Biochemist: What surface does this minibinder cover on its target, a bacterial tetratricopeptide repeat protein? Here are the sequences.

Target: MVSKEDKLKLLVFYKKGLEFYMKREFDKASDYFSKCLEIDPDDGPSKVYLDRCKEYIVTPPPQDWDGVFEMKSK

Starting binder: GIEVDVFEYEPRDDGEVWLWFRVIYPDGDMEDHEFVFYDPSKKRFSQAELKSIARKVAEAIDNGEEPDANAIVN

Modelled complex:
């Protein structure tokens, strides 16, 4: 279980990760989502965003991307 | 106030649409939830649609109500 102080740190990193994600700065976003996972390795949403950042670093989204991810098959 | 981040959605072959969101409370606590609704034609959400869903979820929780997937997405 993550302490209240650690949960607040995770939230700060999560919000910063989202900010850079929407700016298409996926390298920076991935760093913040990784920091979330250092605090709580089981944080599902941080895993989701980190995986997307890694994919978008290799294959950037189209120029008209509005910040909504494209679903892949399971 | 209450903040909501829709972090994933998945249209499925059977016509179900799954949508996952994180609720962020003013004290920094976080809860992760999902909606399931039926719309075989829904393959993608716009950013505007996701923001509308997030706002309606936040309003329902702020009112002490359980968010209703069919009401919120329609």
């Amino acid at each position: 279980m993550v302490s209240k102080e650690d949960k607040l740190k995770l939230l700060v990193f999560y919000k910063k990760g989202l900010e850079f994600y929407m700016k298409r700065e996926f390298d920076k976003a991935s760093d913040y989502f990784s920091k979330c996972l250092e605090i709580d390795p089981d944080d599902g949403p941080s895993k989701v965003y980190l995986d997307r950042c890694k994919e978008y670093i290799v294959t950037p989204p189209p120029q008209d991307w509005d910040g909504v991810f494209e679903m892949k098959s399971k | 106030g209450i903040e909501v981040d829709v972090f994933e959605y998945e249209p499925r072959d059977d016509g179900e649409v799954w949508l996952w969101f994180r609720v962020i409370y003013p004290d920094g606590d976080m809860e992760d939830h999902e909606f399931v609704f039926y719309d075989p034609s829904k393959k993608r959400f716009s950013q505007a649609e996701l923001k509308s869903i997030a706002r309606k979820v936040a309003e329902a929780i702020d009112n002490g109500e359980e968010p209703d997937a069919n009401a919120i997405v329609n």

Structural biologist: It covers a helical face and the adjoining loops. The binder's first strand runs past target K15, Y14, Y49 and R52 toward F69 and M71. Its next two strands cover target L10, L11, D43 and P45, while a loop and its first helix meet target D66 and V68. All structures and outcomes here are computed, not measured.

Biochemist: Taking the starting binder as the template, what do the replacements E16→N and R44→K do?

Structural biologist: Predicted affinity is about the same. Binder position 16 has no lasting target contact either way. In the loop, the lysine keeps a positive charge and trades the arginine's salt bridge with target D66 for one with E70.

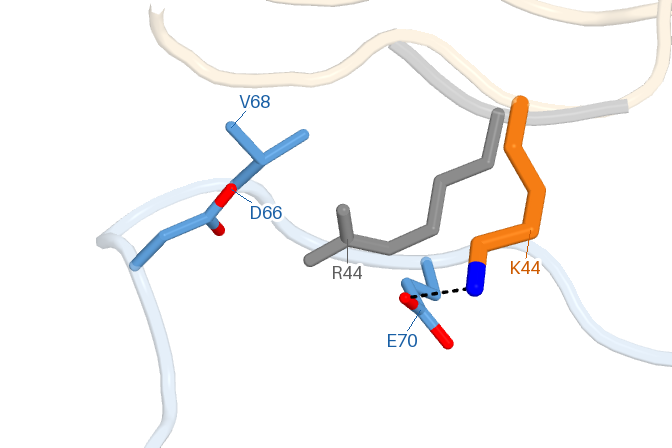
R44→K near target D66, V68 and E70, with the old side chain gray, the new one orange and target residues blue. In every panel, a dashed line is a polar contact in that particular model; the text goes by what most predictions agree on, which may be fewer bonds.

Biochemist: What about E8→A with E10→D?

Structural biologist: Little change in affinity is expected. These first-strand glutamates rest against target F69 and M71, respectively. Both contacts go, as do binder Y9's contacts with the same residues, which suggests that this packing contributes little.

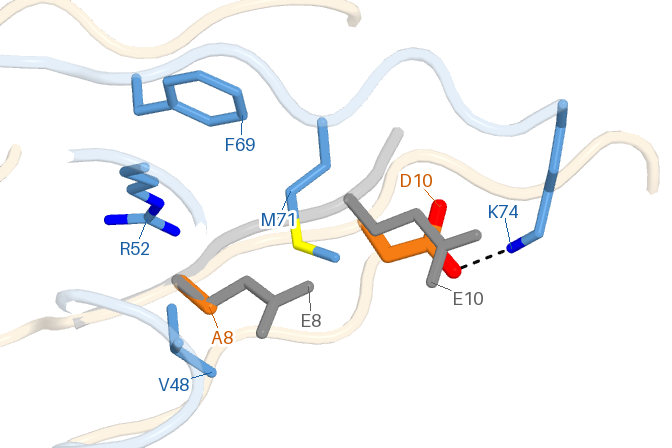
E8→A and E10→D near target R52, F69 and M71.

Biochemist: And F7→E with Q47→K?

Structural biologist: Predicted affinity is lower. Binder F7 lies against target P45, V48 and Y49; glutamate keeps only P45 and the backbone hydrogen bond to R52. On the first helix, lysine loses Q47's hydrogen bonds to target D66 and its packing on V68. Either a charge on a nonpolar patch or the lost bonds could be responsible.

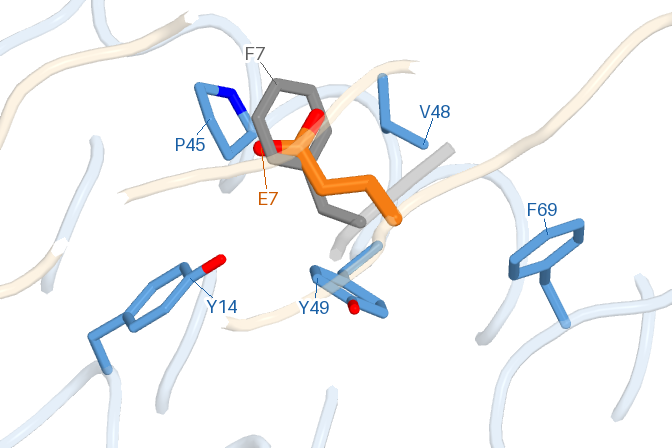
F7→E beside target P45, V48 and Y49.

Biochemist: How does E10→D fare alongside D32→N?

Structural biologist: It leaves predicted affinity essentially unchanged. On the third strand, asparagine removes a like-charge pairing with target D43 and still touches P45, while the shorter binder D10 only grazes target M71. Relieving that repulsion brings no evident gain in this pair.

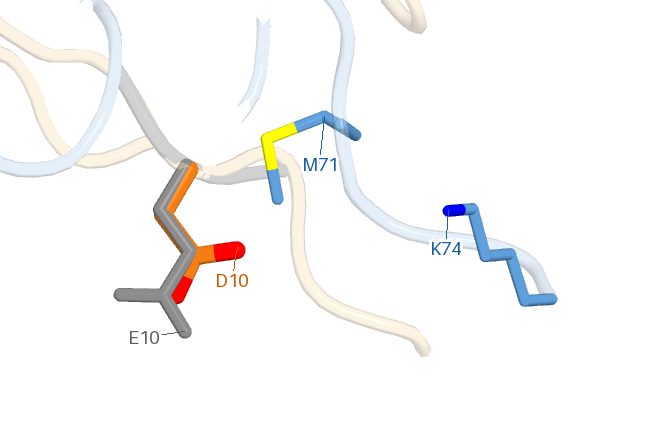
E10→D near target M71 and K74.

Biochemist: What happens with Y9→F and R22→I?

Structural biologist: They are expected to reduce affinity. On the second strand, isoleucine loses R22's salt bridge with target D43 and its packing on Y14. The binder shifts: F9 forms backbone hydrogen bonds with target F69 and M71, but binder M30 leaves target L10 and L11. The new bonds apparently do not make up for the losses.

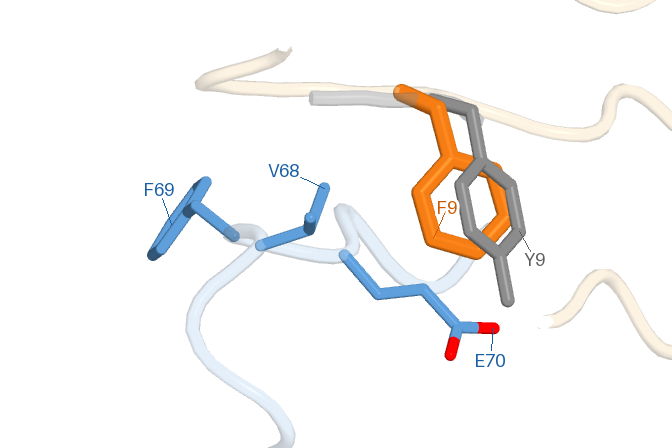
Y9→F near target V68, F69 and E70, with the old binder laid onto the new pose.

Biochemist: Take D5→E, E8→D, E10→V and S46→A together.

Structural biologist: Predicted affinity holds about level. Binder E5 preserves the aspartate's hydrogen bonds to target Y14 and Y49, so either carboxylate seems to suit those hydroxyls. Binder D8 gains a salt bridge with target R52, V10 loses target M71, and loop position 46 stays peripheral.

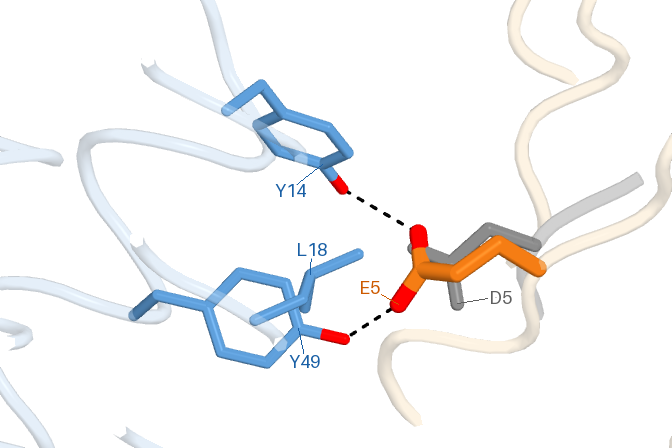
D5→E beside target Y14, L18 and Y49.

Biochemist: What of R22→Y, D27→L, S46→H and Q47→D?

Structural biologist: Predicted affinity is much lower. No reliable pose emerges, so the new contacts are unknown. Binder positions 27 and 46 only brush the target in the template, making the changes to R22 and Q47, with their links to target D43 and D66, the likelier causes.

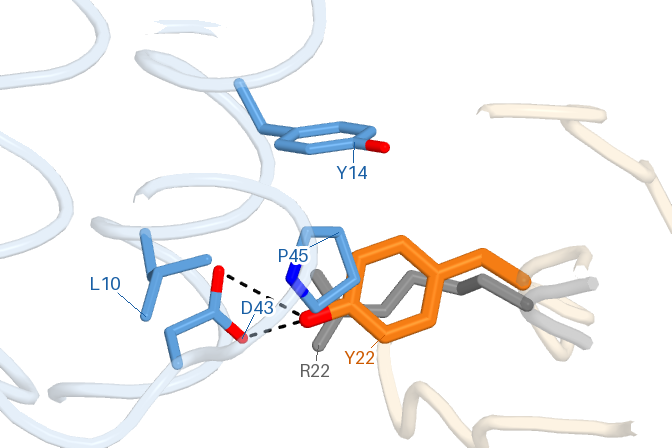
R22→Y near target Y14, D43 and P45.

Biochemist: And the two glutamines, E8→Q and E10→Q?

Structural biologist: No real difference in affinity is predicted. Binder Q8 leaves target F69 and skims V48, R52 and M71, while binder Q10 has no stable partner. Neither negative charge appears necessary.

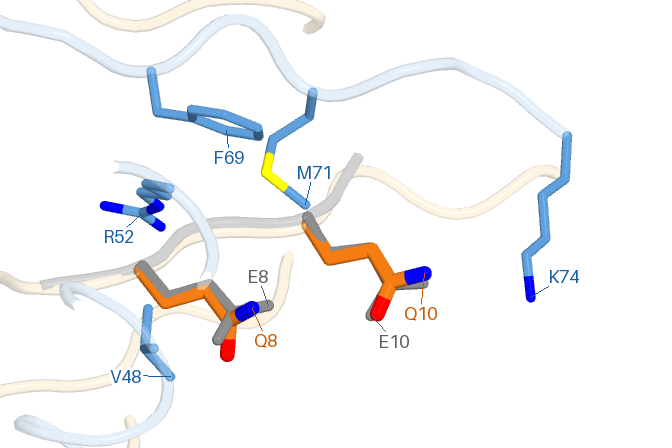
E8→Q and E10→Q near target R52, F69 and M71.

Biochemist: Now D5→L, I24→Y, G28→W and Q47→N.

Structural biologist: This set is expected to reduce affinity sharply, and its binding geometry is uncertain. Leucine cannot make binder D5's hydrogen bonds to the target tyrosines, and large rings at binder positions 24 and 28 might crowd target L11. Asparagine keeps an amide at 47, but its effect cannot be separated out.

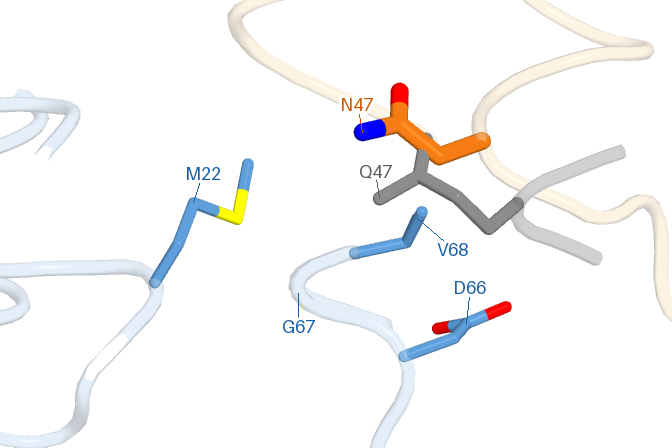
Q47→N near target D66, G67 and V68.

Biochemist: How about Y9→W, R22→T, F45→R and L50→F?

Structural biologist: Predicted affinity is far lower. Of Y9's partners, tryptophan keeps only target V68, and binder F50 loses the leucine's contact with that valine. Threonine gives up the salt bridge to target D43, while binder position 45 stays marginal. The larger rings add no packing, though no one replacement can be blamed.

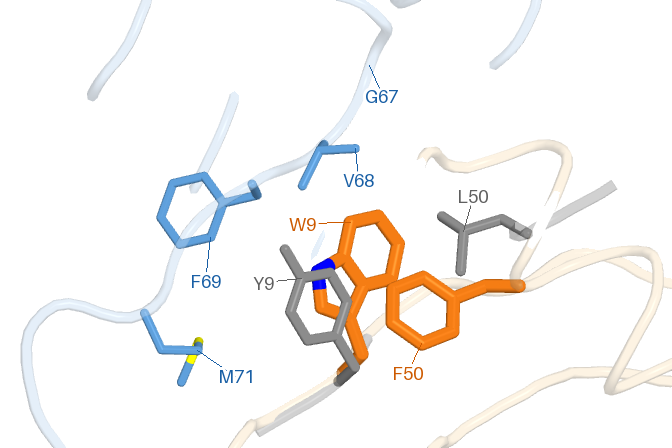
Y9→W and L50→F near target V68, F69 and M71.

Biochemist: What does E10→K do with R22→Y?

Structural biologist: The pair is expected to reduce affinity. Binder K10 touches target M71 and S73. The tyrosine still lies against target Y14 and P45, but offers D43 a hydrogen bond in place of a salt bridge. Since binder position 10 tolerates several other residues, I suspect the lost charge at 22.

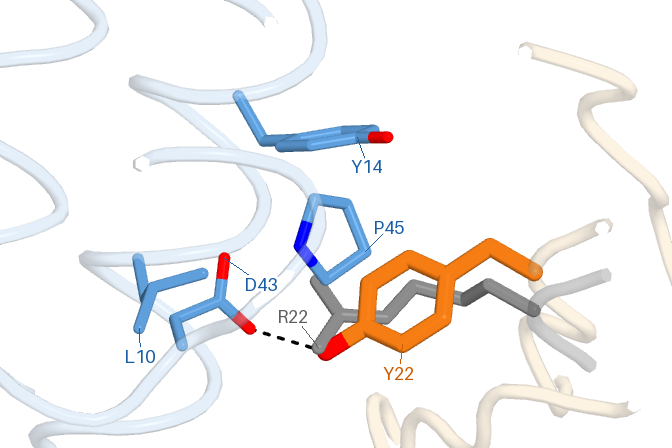
R22→Y beside target Y14, D43 and P45.

Biochemist: And V6→K, Y9→D, I24→V and D27→K?

Structural biologist: Much lower affinity is predicted, with no trustworthy placement of the binder. Aspartate removes the ring that meets target V68, F69 and M71, and valine shortens the side chain facing target L11. The lysines replace residues at the fringe. Lost nonpolar packing is a plausible cause, but unconfirmed.

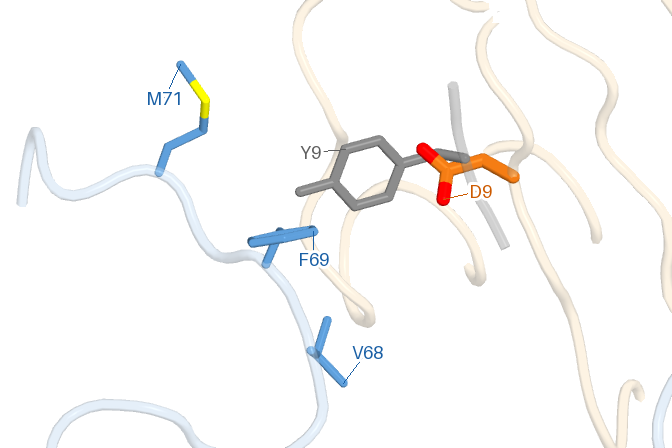
Y9→D near target V68, F69 and M71.

Biochemist: What comes of F7→L, E8→K, P11→E and L50→V?

Structural biologist: Predicted affinity scarcely moves. Binder L7 keeps the phenylalanine's packing on target P45, V48 and Y49, so an aromatic ring seems optional here. Binder K8 and E11 barely reach the target, and V50 touches target F69 instead of V68.

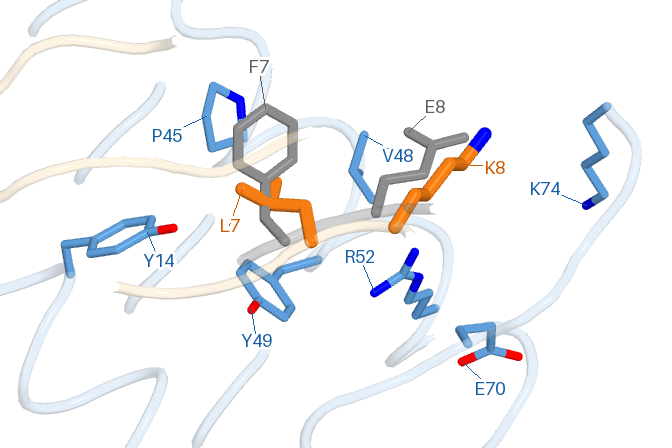
F7→L and E8→K near target P45, V48, Y49 and R52.

Biochemist: Consider D13→K, W20→E, R44→V and Q47→N.

Structural biologist: Predicted affinity is higher, and this variant becomes the template with all four replacements. Binder N47 retains the glutamine's hydrogen bonds to target D66 and its packing on V68, while V44 gives up a salt bridge to D66. Binder K13 just brushes target S73, and position 20 has no persistent contact. Elsewhere, binder E8 moves onto target V48, and binder I24 reaches target K15. These contacts do not clearly explain the gain.

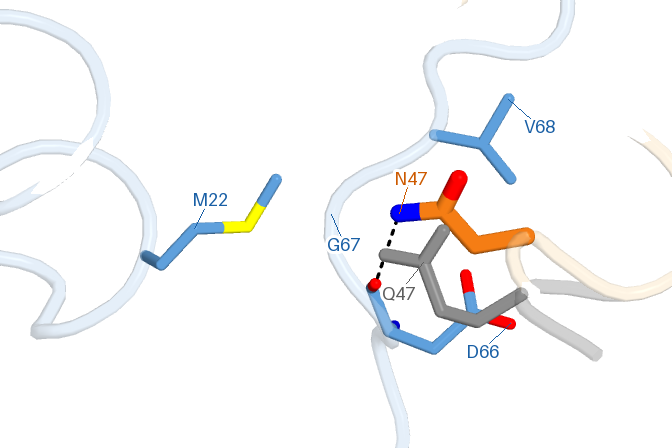
Q47→N beside target D66, G67 and V68.

Biochemist: On that template, what do F7→Y, N47→E, A48→S and I72→L do?

Structural biologist: They give a lower predicted affinity. Binder Y7 keeps the phenylalanine's contacts, and binder positions 48 and 72 have no steady ones. Glutamate loses the hydrogen bond to target D66's backbone and brings a negative charge near that aspartate, which may account for the drop.

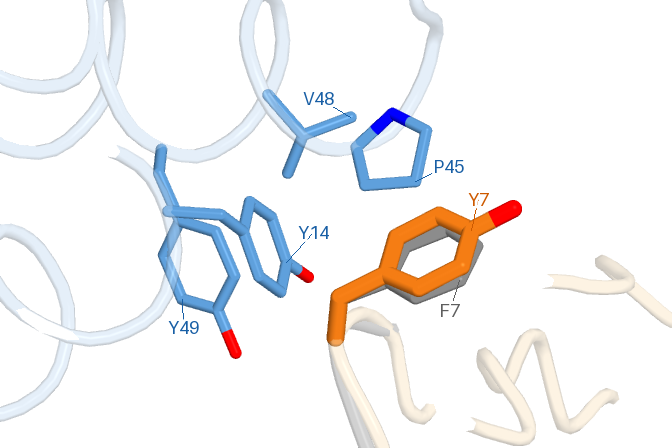
F7→Y beside target P45, V48 and Y49.

Biochemist: And F7→Y combined with E8→I, R22→N and N47→K?

Structural biologist: A large reduction in affinity is expected, and the pose is too uncertain to read. The variant removes the side chains that form the template's salt bridges to target R52 and D43, plus the amide facing target D66. Their individual costs are unresolved.

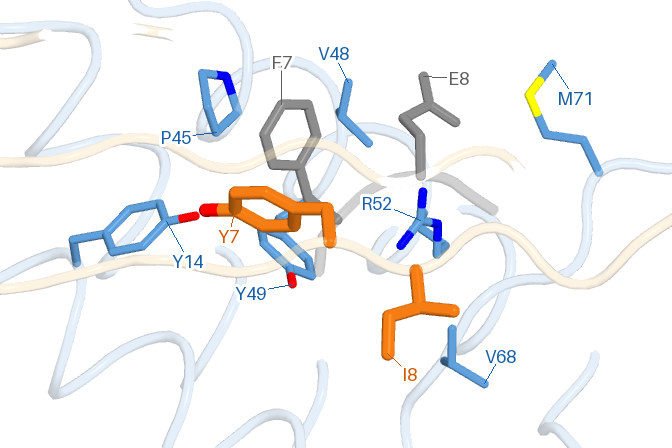
F7→Y and E8→I near target V48, Y49 and R52, with the variant laid onto the template's pose.

Biochemist: What about E8→N with V73→A?

Structural biologist: They are expected to enhance affinity, and both enter the template. Binder N8 hydrogen-bonds to target R52, replacing the glutamate's salt bridge and its packing on V48. Binder Y9, P11 and V44 now gather against target F69, which may supply the gain. Position 73, on the binder's second helix, makes no steady target contact, but an indirect contribution remains possible.

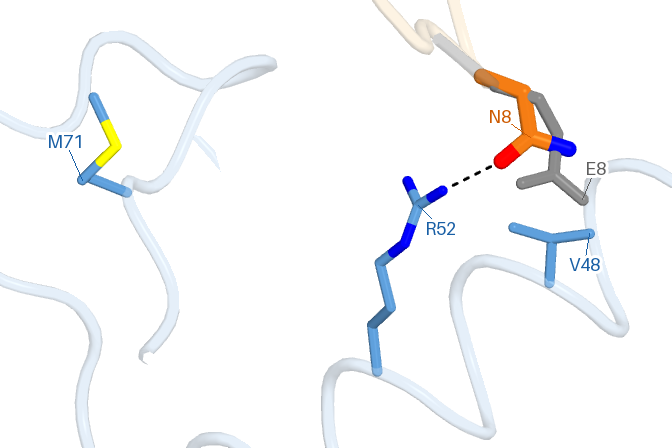
E8→N near target V48, R52 and M71.

Biochemist: How do W18→V and V44→K compare with that?

Structural biologist: Predicted affinity is lower. Lysine forms a salt bridge with target E70 but sits close to the like-charged K72, and binder positions 9, 11 and 44 all lose target F69. Lysine at 44 is tolerated in the starting binder, so any cost may depend on disrupting this newer cluster. Binder W18 has no lasting target contact, though losing it could disturb the second strand.

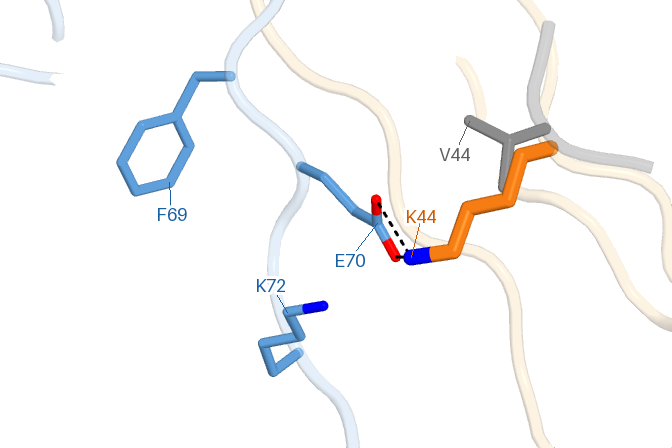
V44→K near target F69, E70 and K72.

Biochemist: And D5→S, F7→L, N8→M and N47→Y?

Structural biologist: Together they are expected to reduce affinity greatly. Binder S5 keeps only the hydrogen bond to target Y14, and L7 now loses target Y49. Methionine drops the bond to target R52. Tyrosine reaches target M22 and G67 but loses the bond to D66's backbone. Packing around target F69 also disappears, so the cost may be spread over several sites.

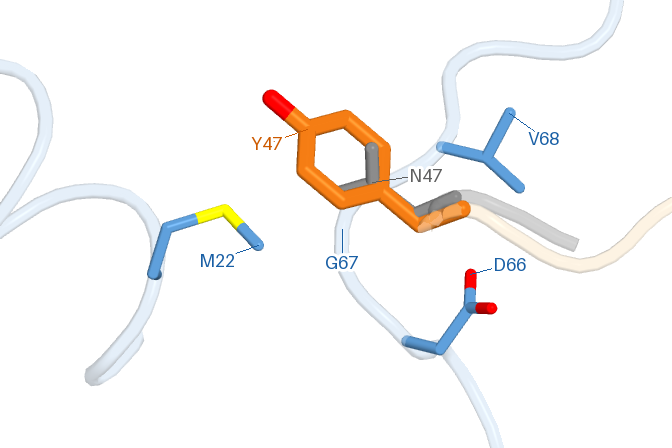
N47→Y near target M22, D66, G67 and V68.

Biochemist: Which design comes out best overall?

Structural biologist: The one carrying E8→N, D13→K, W20→E, R44→V, Q47→N and V73→A. Its predicted affinity is much higher than the starting binder's, and its interface is modelled with confidence.

Its sequence is: GIEVDVFNYEPRKDGEVWLEFRVIYPDGDMEDHEFVFYDPSKKVFSNAELKSIARKVAEAIDNGEEPDANAIAN

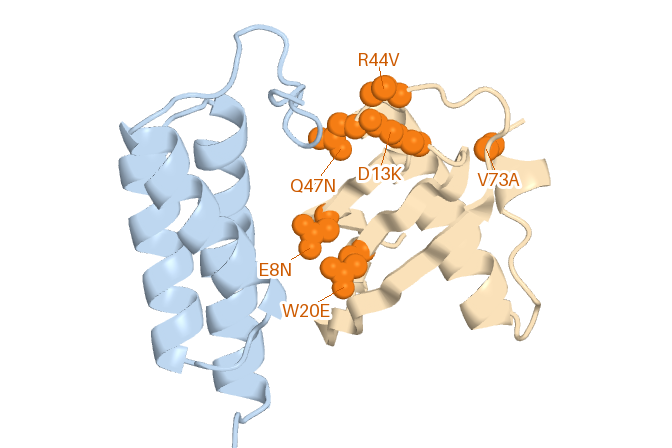
The final complex, with the target pale blue, the binder pale orange and side chains that differ from the start as orange spheres.

Biochemist: So what does this target want from a binder?

Structural biologist: The predictions favor arginine at binder position 22, pairing with target D43 and lying against Y14 and P45, and an amide at 47 for target D66. They favor a carboxylate at 5 for target Y14 and Y49, and a nonpolar side chain at 7 for target P45 and Y49. The best design also has asparagine at 8 for target R52, Y9, P11 and V44 around target F69, and I24 and M30 over target L11. Binder position 10 is permissive.

Avoid replacing R22 or Y9, putting a charge at 7 or a charge or ring at 47, and removing the acid at 5. Every variant that does so has lower predicted affinity, although each also carries other replacements, so these preferences remain inferences.